Side-chain changes in a nanobody against an archaeal LysR family regulator

The target is an archaeal LysR family transcriptional regulator, possibly just one domain of it: MKLKPKFKLWLEMDGKPIIGEGKADLLMEIYETGSLSAAARNLNISYRHAHEMVSELNERCGMEIIATEVGGASGGGTRLTKKGRKLVESYLAMKDGLENWLESQTI

The starting nanobody (VHH), numbered sequentially along the chain: QVQLVETGGGLVQPGGSLRLSCAASGFTNIVLAMGWARQVPGKGLEWVSYIYLEGTAYYQDSVKGRFTISRDNAKSTVYLQMNSLKPEDTAVYYCATYEYNVRTREKKISWGQGTQVTVSS

All structures here are models, and the effects on binding are estimated from them without any experimental test.

Step 1. The binder's CDR3 takes V to T at position 102, R to S at 105 and K to E at 107. The result is a large predicted loss. In the starting design, V102 rests against target M28 and E29, R105 forms a salt bridge with target D25, and K107 pairs with target D96 and E99. Removing positive charge from this acidic patch may be the problem, though the variant has no reliable pose to inspect. The starting design remains the parent sequence, the one on which the next changes are made.

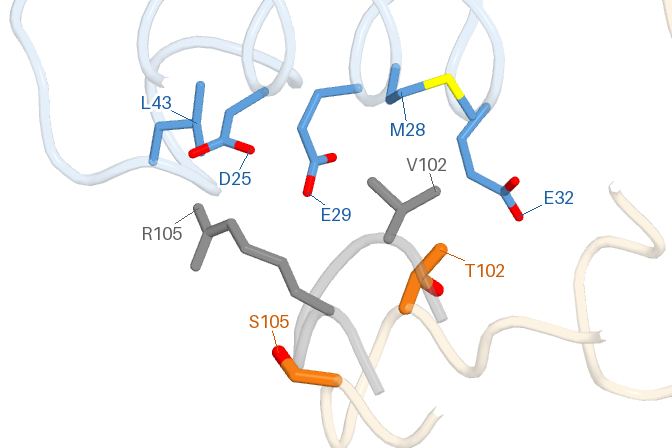
V to T at 102 and R to S at 105 on the parent's pose, with old side chains gray, new ones orange, and target residues including D25, M28 and E29 blue. These views use one predicted model apiece and draw its polar contacts as dashes; only those that persist from model to model count as bonds in the text.

Step 2. The changes are I to R at position 30 (CDR1), Y to L at 52 (CDR2) and Y to F at 100 (CDR3). Together they are expected to hurt badly. In the parent sequence, I30 lies against target Y31 and E32, Y52 covers target E89 and A93, and Y100 grazes target M28. Disturbed packing is plausible, but the variant cannot be placed with confidence, and no single change can be blamed.

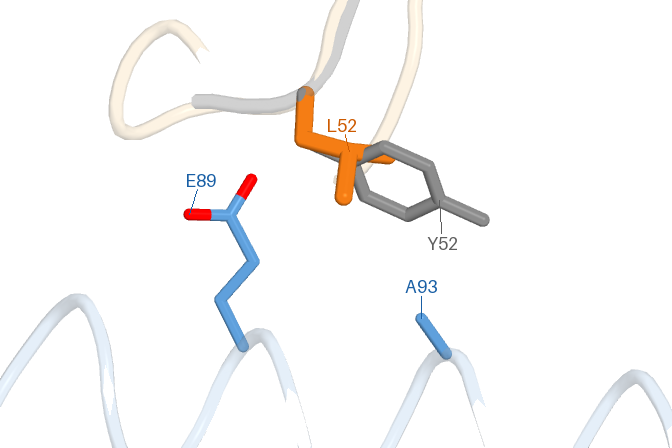
Y to L at 52, overlaid on the parent's pose beside target E89 and A93.

Step 3. Y to K at position 52 comes with G to R at 55, also in CDR2, and Y to I at 100. This variant is predicted to bind more weakly. It gives up the ring that sits on target E89 and A93, whereas G55 and Y100 only brush the target. Extra positive charge near target E89 looks attractive on paper, yet no dependable binding mode emerges.

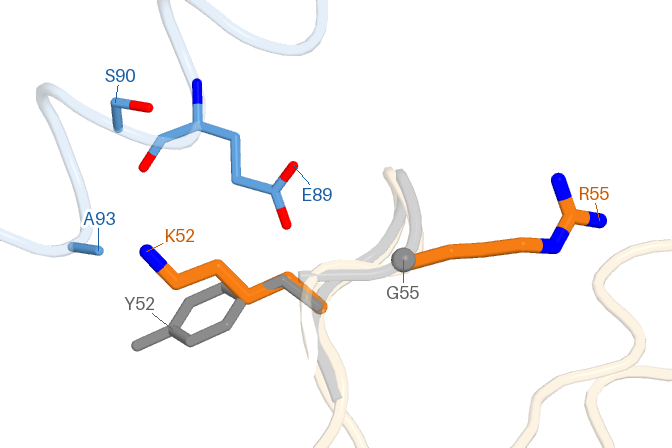
Y to K at 52 and G to R at 55 on the parent's pose, near target E89, S90 and A93.

Step 4. This step combines L to R at position 32 (CDR1), Y to V at 52 and R to W at 103 (CDR3). The predicted loss is large. Binder L32 makes a hydrophobic contact with target L92, which arginine probably suits poorly, and tryptophan cannot replace the salt bridge from R103 to target E29. The Y52 ring goes too, and the new contacts are uncertain.

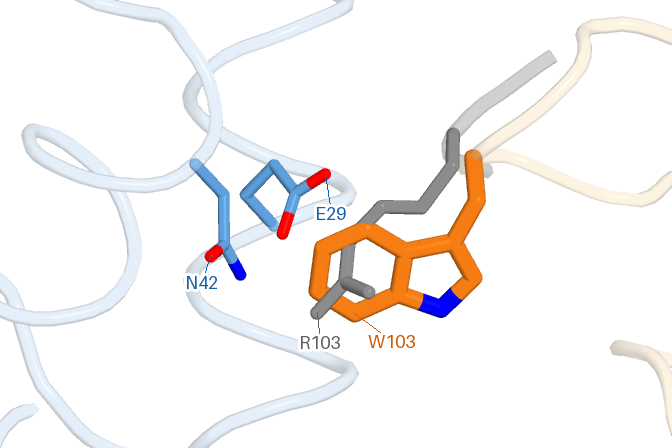
R to W at 103, superimposed on the parent's pose with target E29 and N42.

Step 5. K to E at position 107 is tried alone. Binding is predicted to be much weaker. The lysine's salt bridges to target D96 and E99 are no longer possible, and the model finds no convincing placement. In this parent sequence, the pose seems to depend on those bridges.

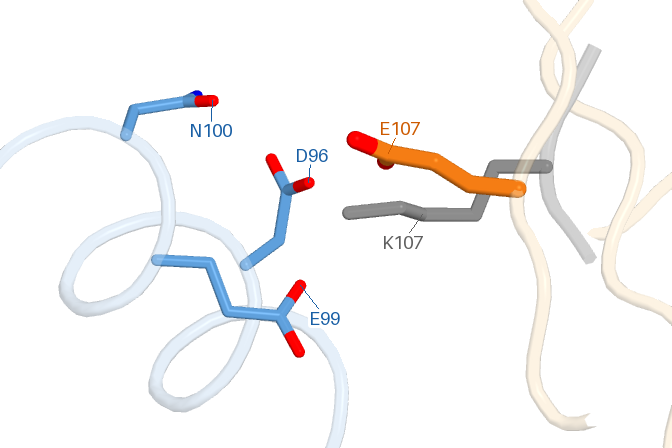
K to E at 107 beside target D96, E99 and N100.

Step 6. The only change is R to F at position 105, and it is expected to hurt. Arginine both leans on target D25 and pairs with its charge. Phenylalanine offers bulk but no polar group for the carboxylate, a likely cause of the loss, although its own position is unresolved.

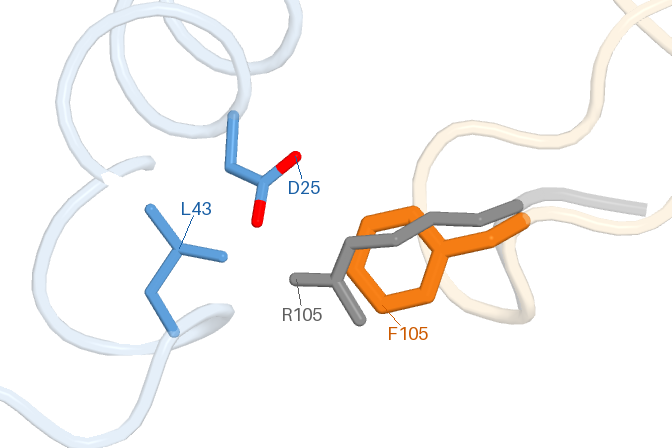
R to F at 105 with target D25 and L43.

Step 7. Y to R at position 52, on its own, gives a predicted loss. Arginine could in principle pair with target E89, but no trustworthy pose supports that. The flat tyrosine ring probably fits the helix surface at target E89 and A93 better than a flexible charged chain does.

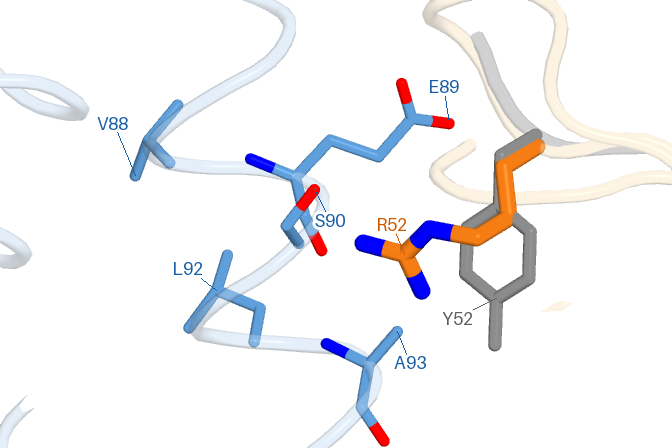
Y to R at 52 on the parent's pose, facing target E89, L92 and A93.

Step 8. The binder receives I to V at position 30, Y to E at 100 and V to L at 102. It is predicted to bind far more weakly. The changes shrink the side chain on target Y31 and E32, enlarge the one on target M28 and E29, and bring an acid toward an acidic helix. Any of these could matter, and there is no settled structure to tell them apart.

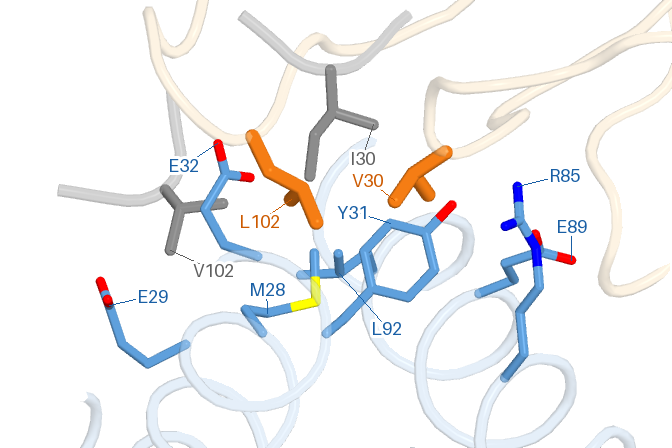
V to L at 102 and I to V at 30, with target M28, E29, Y31 and E32.

Step 9. L to Y at position 53 (CDR2) is paired with V to D at 102. A large predicted loss follows. Binder L53 sits against target Y31, with its backbone hydrogen-bonded to target E89. Tyrosine may crowd that spot, while aspartate at 102 would face the like charge of target E29. Both ideas rest on the parent's geometry, since the variant's is unclear.

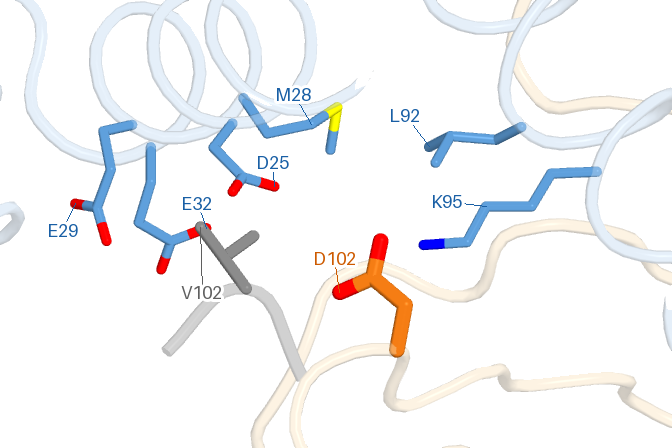
V to D at 102, laid over the parent's pose among target D25, M28 and E29.

Step 10. G to D at position 55 joins V to T at 102 and R to S at 105. This design is predicted to bind much more tightly and becomes the parent sequence. Threonine keeps valine's branched shape, lies against target D25 and E29, and adds a hydrogen bond to E29. S105 trades the salt bridge with target D25 for a hydrogen bond, touches target E21 and makes a backbone hydrogen bond with target K95. Elsewhere, binder I30 and L32 settle onto target M28, while the backbone bonds from L53 and E54 to target E89 disappear. Step 1 also contains T102 and S105, but with E107 and without D55, so the credit cannot be divided. D55 only skims target K82 and R85, though its charge may suit them.

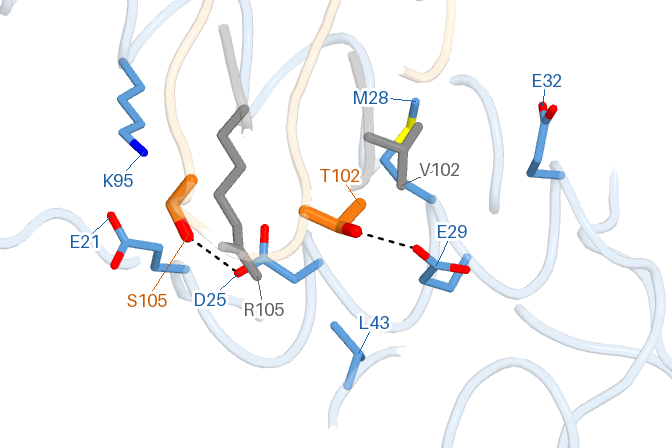
V to T at 102 and R to S at 105, with target E21, D25, E29 and K95.

Step 11. In CDR3, T to I at position 102 and K to T at 108 are expected to hurt severely. Isoleucine lacks the hydroxyl that bonds to target E29. Binder K108 has no consistent target contact, so 102 is the more obvious suspect, but the changes are not separated and the variant's placement is unreliable.

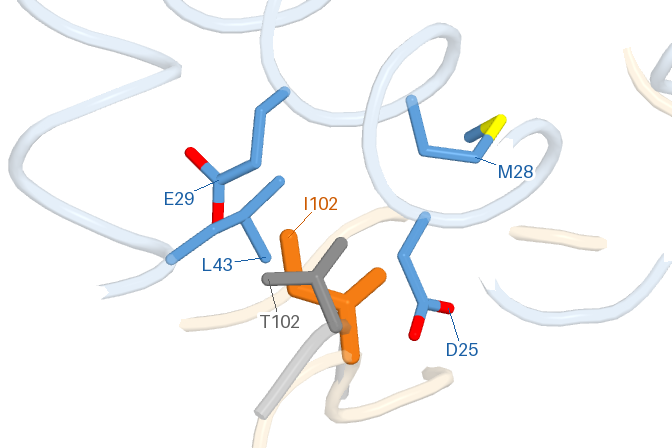
T to I at 102 near target D25, M28, E29 and L43.

Step 12. Next come I to T at position 30, Y to I at 52 and S to N at 105. Predicted binding falls sharply. I30 now rests on target M28, E29 and E32, Y52 on target E89, and S105 fits among target E21, D25 and K95. Less hydrophobic surface at 30, a missing ring or a longer chain at 105 could each contribute, and no clear pose decides it.

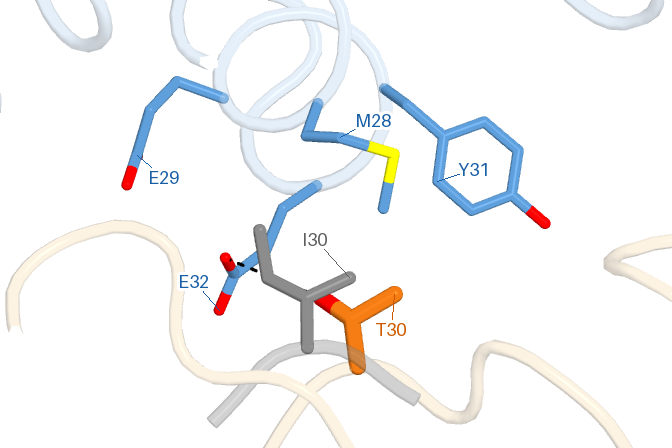
I to T at 30 against target M28, E29, Y31 and E32.

Step 13. K to E at position 107 is made on the current parent sequence. It brings a predicted gain and is carried forward. The lysine's salt bridge to target D96 and hydrogen bond to target N100 give way to a glutamate close to the like charge of D96, so the local contacts do not explain the gain. Farther off, binder L53 picks up contact with target M28 and a backbone hydrogen bond with target Y31, suggesting that the binder shifts. Compare step 5, where the same change on another background is a large predicted loss.

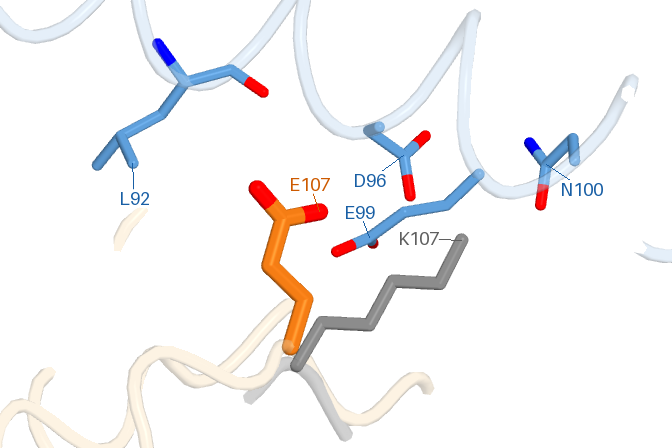
K to E at 107 with target L92, D96, E99 and N100.

Step 14. Y to P at position 52 is predicted to weaken binding greatly. Proline removes the aromatic contact with target E89 and restricts the backbone, which may distort CDR2. The model gives no credible complex.

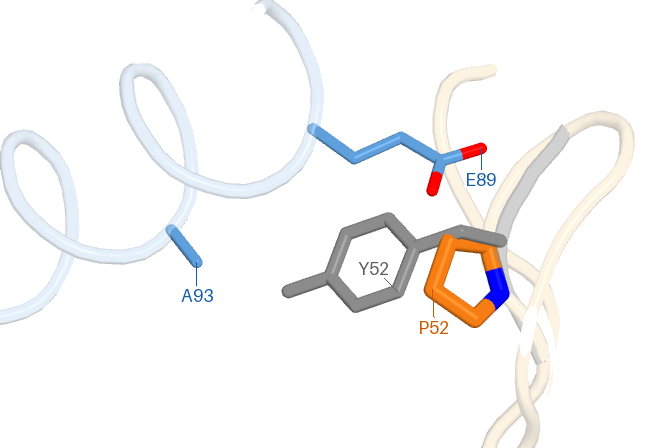
Y to P at 52, placed on the parent's pose by target E89 and A93.

Step 15. T to G at position 56, in CDR2, produces a large predicted loss. Threonine hydrogen-bonds to target E89, and glycine has no side chain to do so. With the variant's pose ill-defined, the simplest inference is that this parent sequence needs that bond or the stiffer loop.

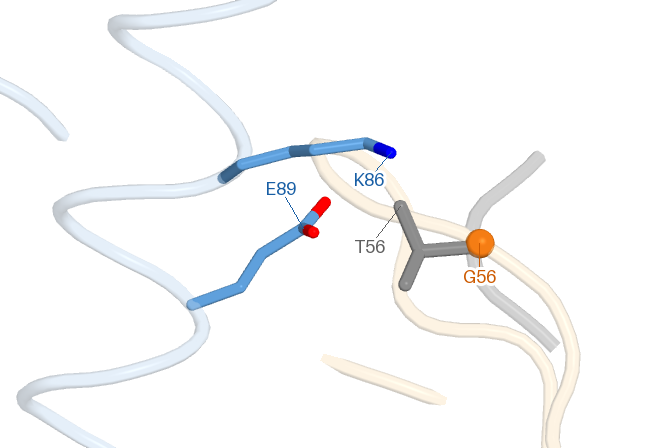
T to G at 56 near target K86 and E89.

Step 16. T to G at position 56 is combined with Y to K at 98, in CDR3. The pair is expected to help, and both changes enter the parent sequence. G56 makes no lasting contact, but K98 forms a salt bridge with target D96, which tyrosine hardly reaches. In CDR2, E54 gains a salt bridge to target R85 and takes over from L53 the backbone bond with target Y31, while D55 moves against R85. Only position 98 differs from step 15, so the lysine accounts for the recovery, perhaps by restoring the positive partner that D96 loses in step 13.

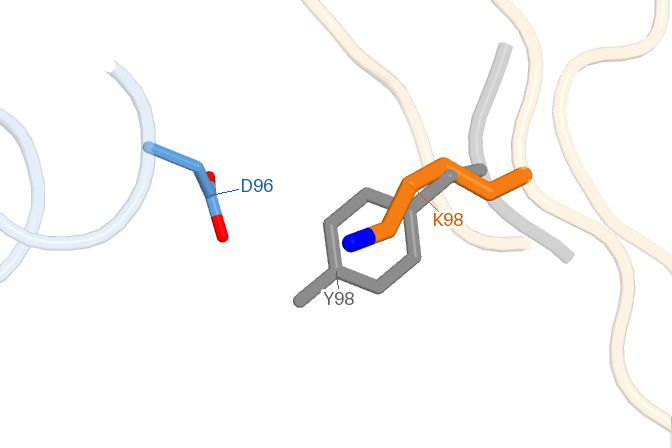
Y to K at 98 opposite target D96.

Step 17. With L to F at position 53, the binder is predicted to bind more weakly. Phenylalanine keeps leucine's contacts with target M28, Y31 and R85 and also reaches V88. However, neighboring binder E54 loses its packing and backbone hydrogen bond with target Y31. The larger ring seems to gain its contact by displacing the loop.

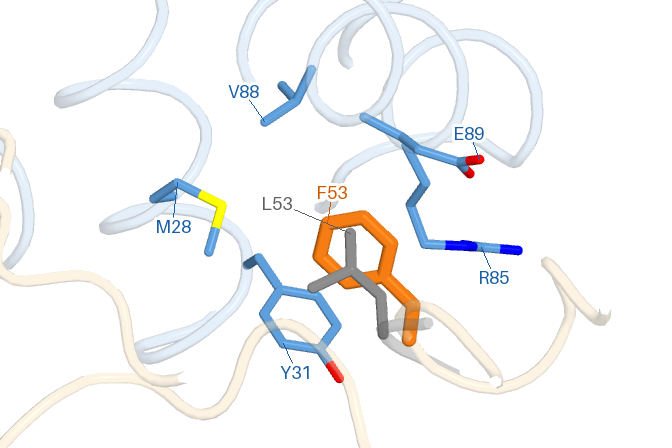
L to F at 53 among target M28, Y31, R85 and V88.

Step 18. T to V at position 102 is expected to hurt. Valine still touches target D25 and E29 and adds L43, but the hydrogen bond to E29 is gone. Because the two side chains are nearly the same shape, this points to the hydroxyl as the useful feature.

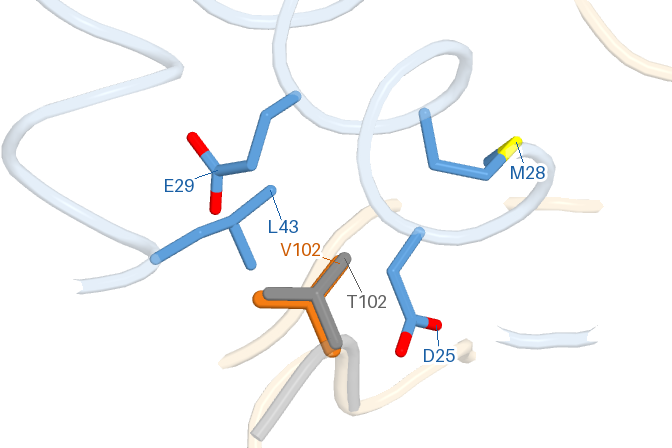
T to V at 102 beside target D25, E29 and L43.

Step 19. The changes are D to E at position 55 and Y to H at 58, both in CDR2, plus Y to F at 100. They give a large predicted loss. In the parent sequence, D55 pairs with target R85, Y58 hydrogen-bonds to target K86 and E89, and Y100 bonds to target D25 while lying on M28 and L92. Each change alters a polar group's reach or removes it, but without a firm pose or separate variants the cause stays open.

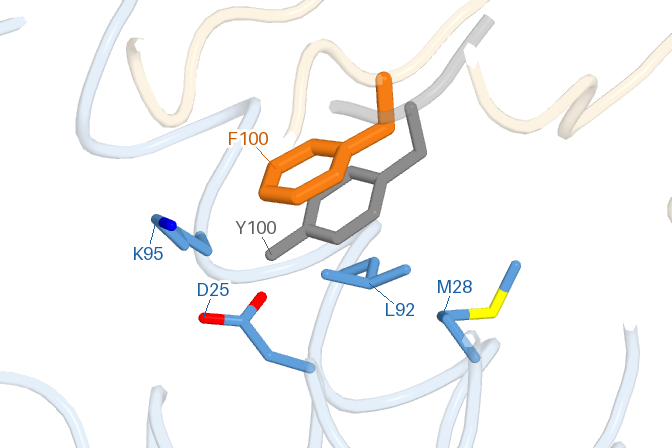
Y to F at 100 on the parent's pose, with target D25, M28, L92 and K95.

The best design overall comes from step 16 and is predicted to bind much more tightly than the start. It carries D55, G56, K98, T102, S105 and E107: QVQLVETGGGLVQPGGSLRLSCAASGFTNIVLAMGWARQVPGKGLEWVSYIYLEDGAYYQDSVKGRFTISRDNAKSTVYLQMNSLKPEDTAVYYCATKEYNTRTSEEKISWGQGTQVTVSS

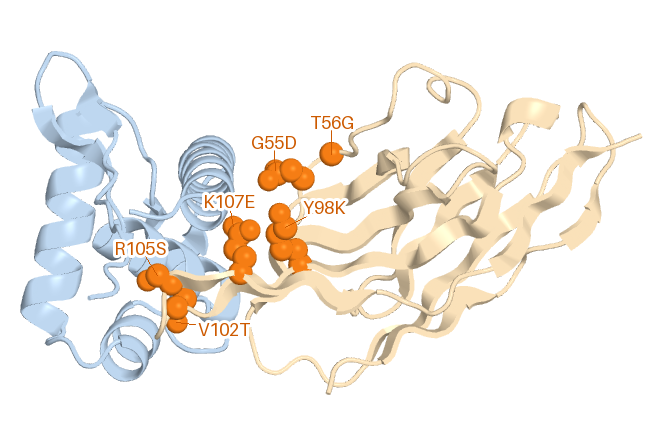
The final complex, with the target pale blue, the binder pale orange and side chains that differ from the start as orange spheres.

For this target, the predictions favor hydrophobic packing combined with well-placed polar groups. Binder I30, L32, L53 and Y100 together cover target M28, Y31 and L92, and leucine is preferred to the bulkier phenylalanine at 53. Tyrosine is worth keeping at 52, against target E89, since every variant replacing it is a predicted loss, though only arginine and proline are tried alone.

Around target D25 and E29, the models favor hydroxyl groups at binder positions 100, 102 and 105, with the clearest evidence for T102. The basic target R85 is matched by acidic E54 and D55, target K86 and E89 by hydrogen bonds from Y58, and target D96 by a lysine at 98.

The predictions argue against a purely hydrophobic residue at 102, and against removing a polar anchor with nothing to compensate. G56 and E107 should not be copied blindly, because each appears in the best design yet causes a large predicted loss on another background.